# Substitutions in a nanobody against a Methylobacterium HTH HARE-type domain-containing protein

The target was an HTH HARE-type domain-containing protein from Methylobacterium.

Target sequence: MPEDKPFVVEGYEVPTRIVDAAMQEIGSRSGFRAGEIQAFLVESGVPTAAVDPKYGPWGPANRIADRLLQRARRAGLIEYRKGLWHRRPSAGARTAAGT

Starting nanobody, numbered sequentially along the chain: QVQLVESGGGLVQPGGSLRLSCAASGFTISRANMGWYRQAPGKQRELVARFGTLGITNYADSVKGRFTISGDNAKNTVYLQMNSLKPEDTAVYYCNAVIVRRGRGVSFENYWGQGTQVTVSS

Predicted structure:
Amino acid sequence: MPEDKPFVVEGYEVPTRIVDAAMQEIGSRSGFRAGEIQAFLVESGVPTAAVDPKYGPWGPANRIADRLLQRARRAGLIEYRKGLWHRRPSAGARTAAGT
Amino acid sequence: QVQLVESGGGLVQPGGSLRLSCAASGFTISRANMGWYRQAPGKQRELVARFGTLGITNYADSVKGRFTISGDNAKNTVYLQMNSLKPEDTAVYYCNAVIVRRGRGVSFENYWGQGTQVTVSS
């Protein structure tokens, strides 16, 4: 039922594998800056030069990181405190046990 | 139903080795960030090792060169090989999975196992 809409930022369609990996990094880190997510995106293959020049001369990693961080924030998964992003204590945390 | 079951903990002498296992069910480990965290008495839980879906690994500085995280997709199991163990490695070790959920937007869920005790002592 839910649809997986294309994630397009500044003319660049972000591959689903990169979106997912970036969200997983956001969920795995503690006390991090947006720049760490931007660097992760570039390392993962996001262009550093503009894909569509009408959005300026830079690649879309800054905007991609911002949109993913804001999505996680709106979902209650992370919060911004003292210049750093933090995983909220209650965010999706579950204890999984065998037996 | 997501389950994470840690095993392989125990008592070991300094300089010894242990391998922890985390058997996962309810999801495929190849689609999750898998990690090991540890918590010593009176301390906060800290990252030990993390393994992401794009093959990027991260280790705490205190364990680099001694610990190795790995995965076996066929067994849906993540391992932590711990070599050159020290008394300061004594802690409960927890398996962690961060799983992306798609549906009403992209989000993540964060799952923890119950932990396995590692004690490094003469």

All structures and outcomes described here were computed, and none reflects a measured affinity.

## 1. Val98 to His

Val98, in the binder's CDR3 loop, rested against Gln24, Gly27 and Ser28 of a target helix. When it was changed to His, predicted binding was reduced, and the starting sequence remained the template, the best design so far. No reliable complex emerged, but the larger, polar ring may have fitted poorly so close to the helix.

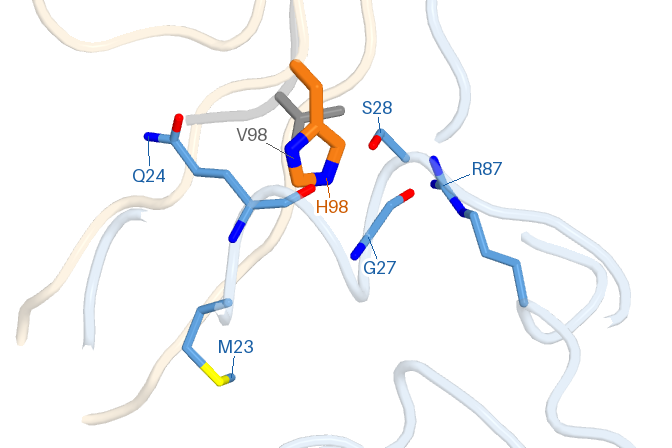
Val98 to His, with the old side chain gray, the new one orange, and target residues including Gln24, Gly27 and Ser28 blue. Throughout, dashed lines are the polar contacts of just the one model drawn; the text counts only contacts that most of the models share.

## 2. Asn33 to Tyr

The next substitution put Tyr in place of CDR1 residue Asn33, which touched target Gln24 and hydrogen-bonded to Glu25 and Ser28. It was expected to reduce affinity. The binder could not be placed with confidence; probably the long aromatic side chain could not reproduce the bonds of a compact amide.

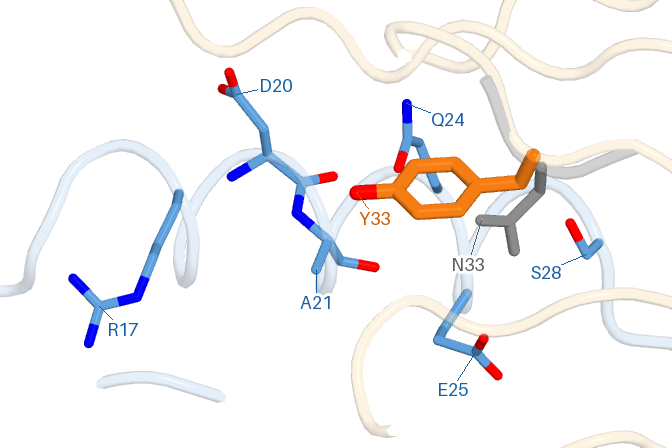
Asn33 to Tyr, laid onto the template's pose beside target Gln24, Glu25 and Ser28.

## 3. Val106 to Leu

Val106 of CDR3, whose only target partner was Met23, was lengthened to Leu. Predicted binding was greatly improved, and this design became the template.

Leu106 kept that contact and also reached target Arg71, Ala72, Ala75 and Leu77. The extra carbon apparently let it span a largely nonpolar patch between two helices. Elsewhere, binder Leu54, Ile56 and Val100 gained packing contacts, while Tyr37 and Thr53 lost hydrogen bonds.

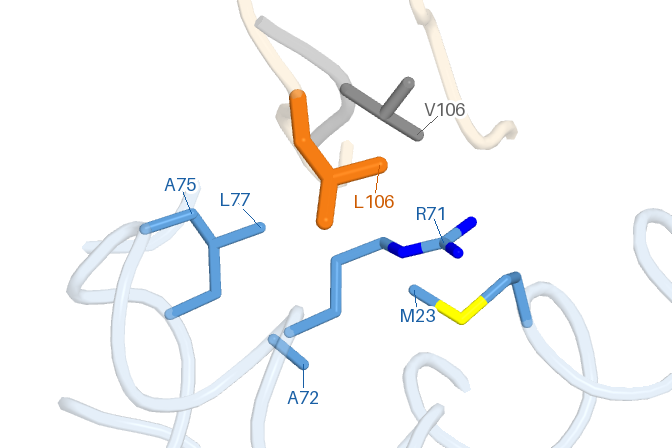
Val106 to Leu, with the old binder laid onto the new pose, among target Met23, Arg71, Ala72, Ala75 and Leu77.

## 4. Phe108 to Arg

Phe108 of CDR3 lay against target Met23, Ile26, Gly27 and Leu77, and its backbone bonded to that of Gly92. Exchanging it for Arg was expected to reduce affinity sharply. The binder adopted a different pose, with Arg108 against target Trp58. In this template, the ring was probably needed to cover the nonpolar patch.

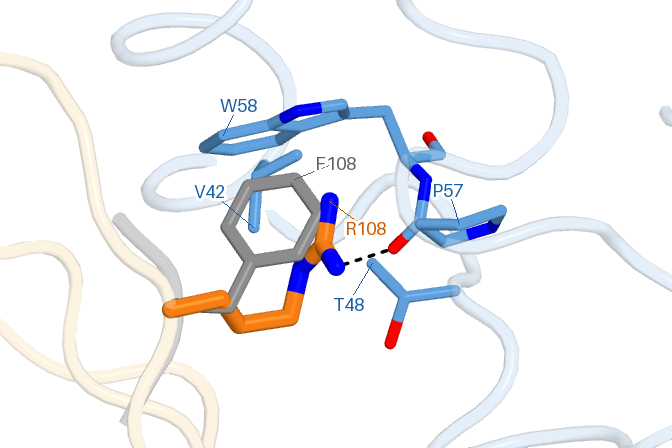
Phe108 to Arg, with the old binder laid onto the new pose, near target Pro57 and Trp58.

## 5. Val100 to Ala and Phe108 to Ile

Two CDR3 side chains were changed together: Val100, which touched target Met23 and Gln24, became Ala, and Phe108, on the adjoining patch, became Ile. Predicted binding was reduced.

Ala100 met target Asp20 and Gln24 but no longer Met23, and Ile108 fell short of target Ile26. Thinner hydrophobic coverage was a likely cause, although neither substitution could be blamed separately.

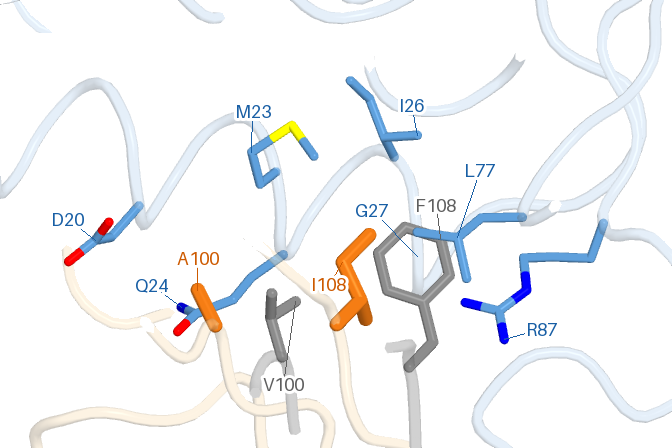
Val100 to Ala and Phe108 to Ile, with target Asp20, Met23, Gln24, Ile26 and Leu77.

## 6. Val100 to Pro

Binder Val100, beside target Met23 and Gln24, was next replaced with Pro. A large reduction in predicted binding followed. Pro100 touched target Asp20 and Gln24, but both it and binder Leu106 lost hold of target Met23. Proline's constrained backbone may have bent the loop away from the methionine.

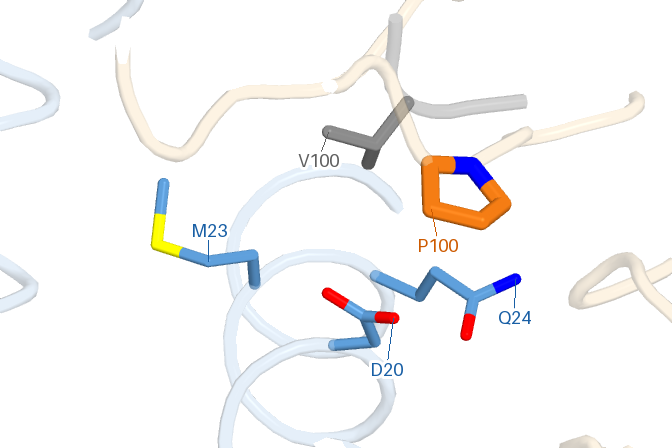
Val100 to Pro beside target Asp20, Met23 and Gln24.

## 7. Leu54 to Lys

In CDR2, Leu54 nestled against target Arg17, Ile18 and Ala21. With Lys in its place, predicted binding was strongly reduced. No dependable pose was found, but the substitution plausibly removed hydrophobic packing while bringing a positive charge toward target Arg17.

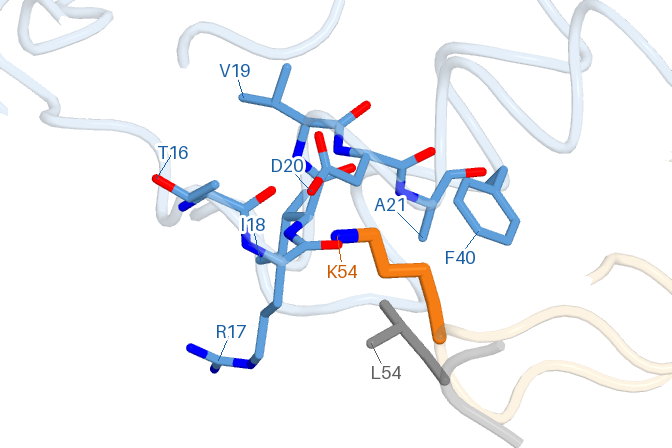
Leu54 to Lys, laid onto the template's pose near target Arg17, Ile18 and Ala21.

## 8. Leu54 to Val and Tyr111 to Ile

This design combined Leu54 to Val, at the same patch, with Tyr111 to Ile in CDR3, where the ring had touched target Ala96. The pair was expected to reduce affinity.

Val54 met target Phe40 instead of the leucine's partners, and Ile111 only grazed target Gly92. Binder Ile56 also lost target Glu43 and Ser44. Either smaller side chain could have loosened the fit.

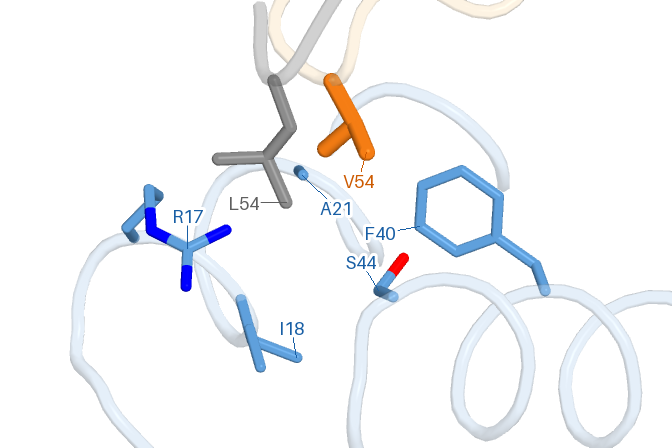
Leu54 to Val among target Arg17, Ile18, Ala21 and Phe40.

## 9. Asn58 to Phe

Asn58 of CDR2, in marginal contact with target Glu25 and Arg29, was changed to Phe. Predicted binding was reduced. The ring found no stable partner, while binder Tyr37 and Thr53 regained hydrogen bonds, so the contacts did not readily explain the result.

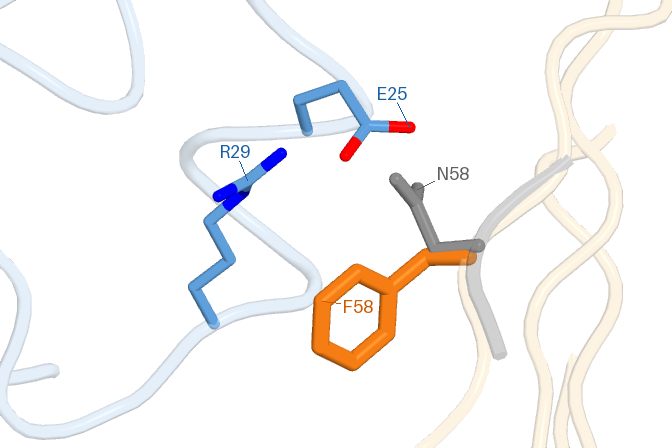
Asn58 to Phe near target Glu25 and Arg29.

## 10. Ile56 to Lys

Lys replaced CDR2 residue Ile56, which lay along target Phe40, Glu43 and Ser44. The substitution was expected to reduce affinity.

Lys56 retained target Phe40 and formed a salt bridge with Glu43, but lost Ser44, and binder Leu54 parted from target Ile18. The ion pair probably did not repay the loss of close nonpolar packing.

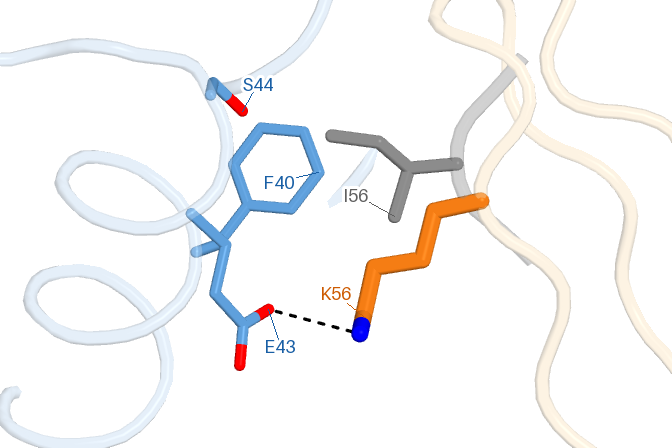
Ile56 to Lys with target Phe40, Glu43 and Ser44.

## 11. Asn110 to Glu

Asn110 of CDR3 met the target through a backbone hydrogen bond with Arg94. Changing it to Glu improved predicted binding, and the substitution joined Leu106 in the template.

Glu110 formed a salt bridge with target Arg87, and its backbone bond moved to Thr95. Binder Asn33 and Val98 gained hydrogen bonds with target Gln24. The likely advantage was a complementary charge added where no side-chain packing had to be surrendered.

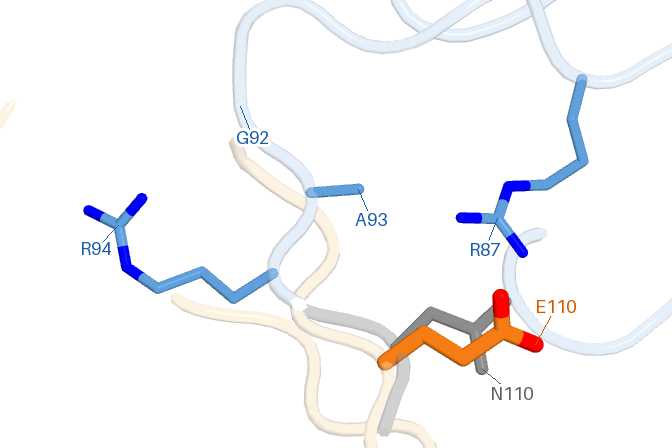
Asn110 to Glu near target Arg87 and Arg94.

## 12. Asn33 to Tyr and Ile99 to Leu

On the new template, Asn33 to Tyr was paired with Ile99 to Leu in CDR3. The asparagine had hydrogen-bonded to target Gln24, Glu25 and Ser28, whereas the isoleucine scarcely reached Gln24. Predicted binding was greatly reduced, and no trustworthy complex resulted. Design 2 pointed to the loss of Asn33 as a cause, though Leu99 may have contributed.

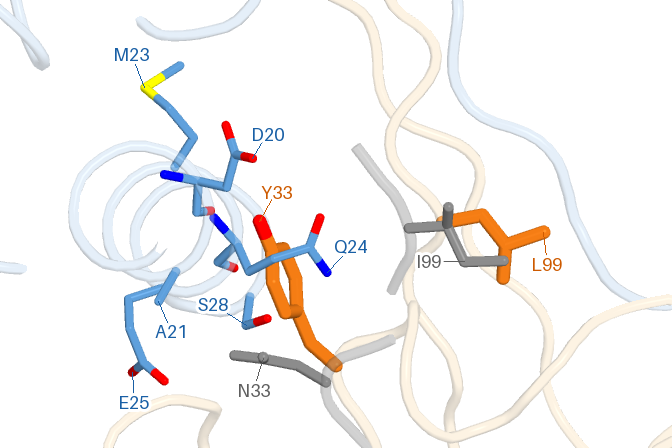
Asn33 to Tyr and Ile99 to Leu, laid onto the template's pose by target Gln24, Glu25 and Ser28.

## 13. Val98 to Phe

Binder Val98 now touched target Gly27 and Ser28, with its backbone bonded to Gln24. Phe at this position was expected to reduce affinity.

The new residue kept those contacts and added target Arg87, but binder Asn33 lost its bond to the backbone of target Gln24. Together with the earlier His, this suggested that a ring crowded the site.

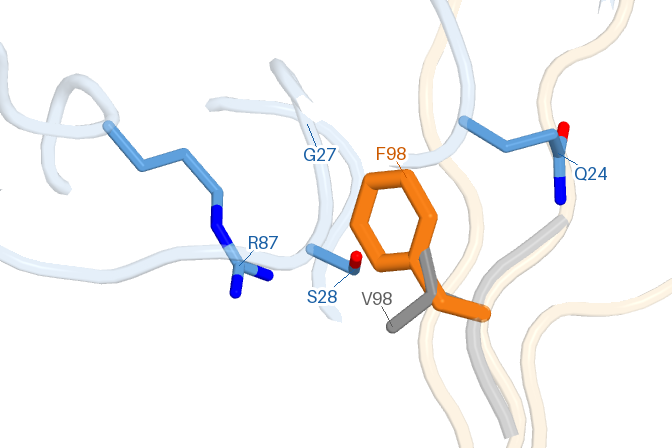
Val98 to Phe with target Gln24, Gly27, Ser28 and Arg87.

## 14. Arg50 to Tyr

Arg50 of CDR2 leaned on target Ser28, close to the like charge of target Arg29. When Tyr replaced it, predicted binding was reduced by a wide margin.

Tyr50 hydrogen-bonded to target Glu25 and Arg29, yet binder Val98 and Glu110 lost their backbone bonds to the target. The local gains may have come at the cost of CDR3's seating.

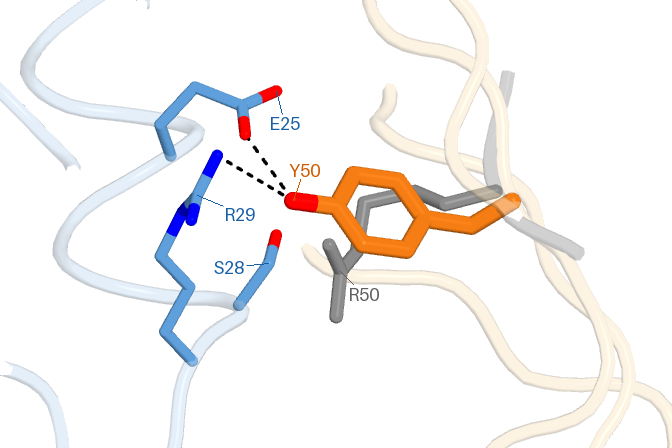
Arg50 to Tyr beside target Glu25, Ser28 and Arg29.

## 15. Ala32 to Ile

Ala32 of CDR1, which only brushed target Gln24, was enlarged to Ile. This reduced predicted binding. Ile32 engaged the target no better, and among mixed changes elsewhere, binder Val100 and Glu110 lost backbone hydrogen bonds. The added bulk perhaps shifted the neighboring loop.

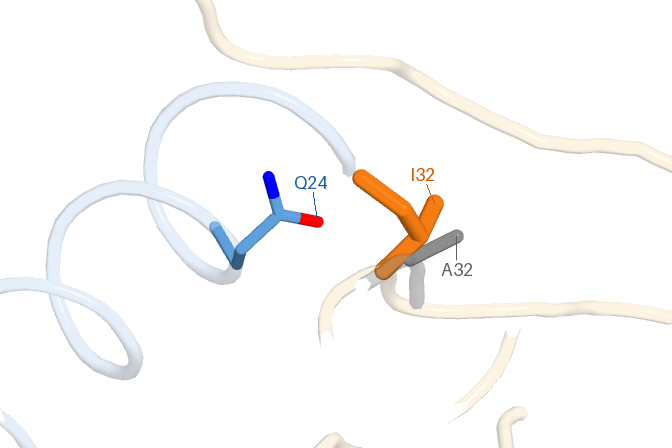
Ala32 to Ile near target Gln24.

## 16. Glu110 to Asp

Binder Glu110, paired with target Arg87 and backbone-bonded to Thr95, was shortened to Asp. Predicted binding was essentially unchanged, and the template kept Glu. Asp110 preserved the salt bridge although several backbone bonds disappeared, suggesting that charge mattered more here than length.

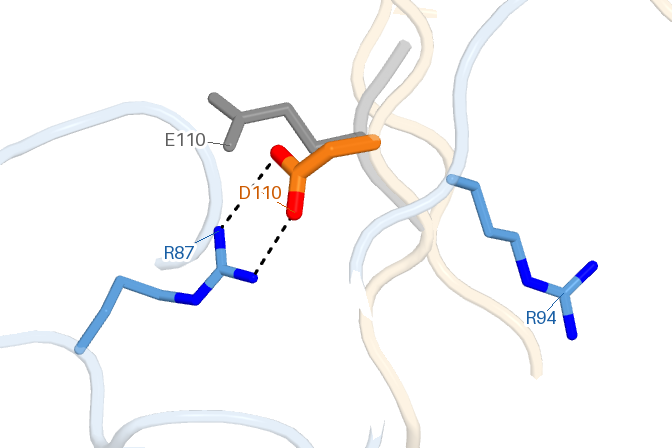
Glu110 to Asp with target Arg87 and Arg94.

## 17. Val100 to Leu and Phe108 to Arg

In CDR3, Val100 became Leu and Phe108 became Arg. The valine had touched target Met23 and Gln24, and the ring had covered Ile26, Gly27 and Leu77. The combination was expected to enhance affinity and became the template.

Leu100 kept the valine's contacts and extended to target Gly27 and Leu77. Arg108 hydrogen-bonded to the target backbone at Gly27, Leu77 and Arg88, and lay against Leu77 and the like-charged Arg87. Leucine may have taken over the ring's hydrophobic role, freeing arginine for polar bonds. However, Glu110 had also been absent from design 4, and Leu100 was never tested alone, so the credit could not be divided.

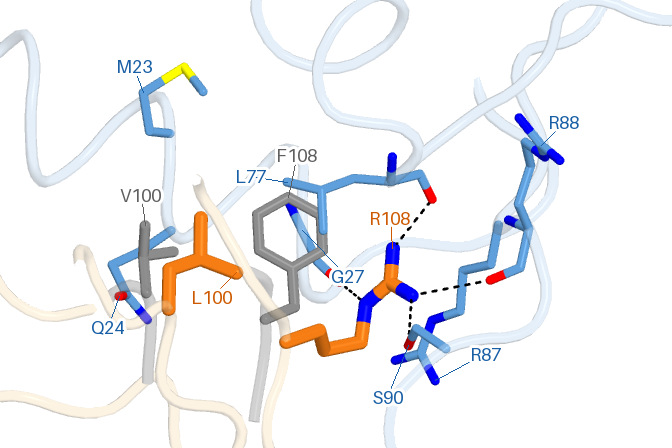
Val100 to Leu and Phe108 to Arg among target Met23, Gly27, Leu77, Arg87 and Arg88.

## What the target wants from a binder

Design 17 was the best overall, with predicted binding greatly improved over the start. It carried Val100 to Leu, Val106 to Leu, Phe108 to Arg and Asn110 to Glu.

Final sequence: QVQLVESGGGLVQPGGSLRLSCAASGFTISRANMGWYRQAPGKQRELVARFGTLGITNYADSVKGRFTISGDNAKNTVYLQMNSLKPEDTAVYYCNAVILRRGRGLSREEYWGQGTQVTVSS

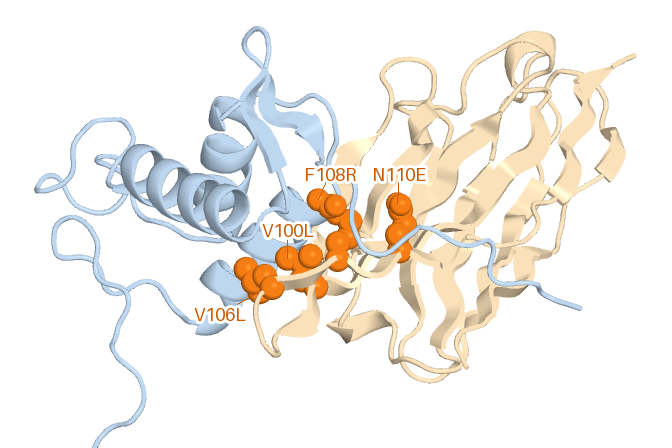
The final complex, with the target pale blue, the binder pale orange and the substituted side chains as orange spheres.

The predictions favored hydrophobic coverage of target Met23, Ala75 and Leu77 by CDR3, best supplied by Leu100 and Leu106. Binder position 108 suited Phe, with Arg favored only alongside Leu100 and Glu110. Either acidic residue at binder position 110 complemented target Arg87.

They also favored keeping the binder's compact Asn33 and Val98 against the target helix from Gln24 to Ser28. In CDR2 they favored aliphatic Leu54 against target Ile18 and Ala21, Ile56 against target Phe40, and Arg50 despite the nearby positive charge.

Disfavored choices in the binder included aromatic rings at 33, 50, 58 and 98, Lys at 54 or 56, Ile at 32 and Pro at 100. A new salt bridge or hydrogen bond did not ensure better predicted binding when established contacts were lost with it.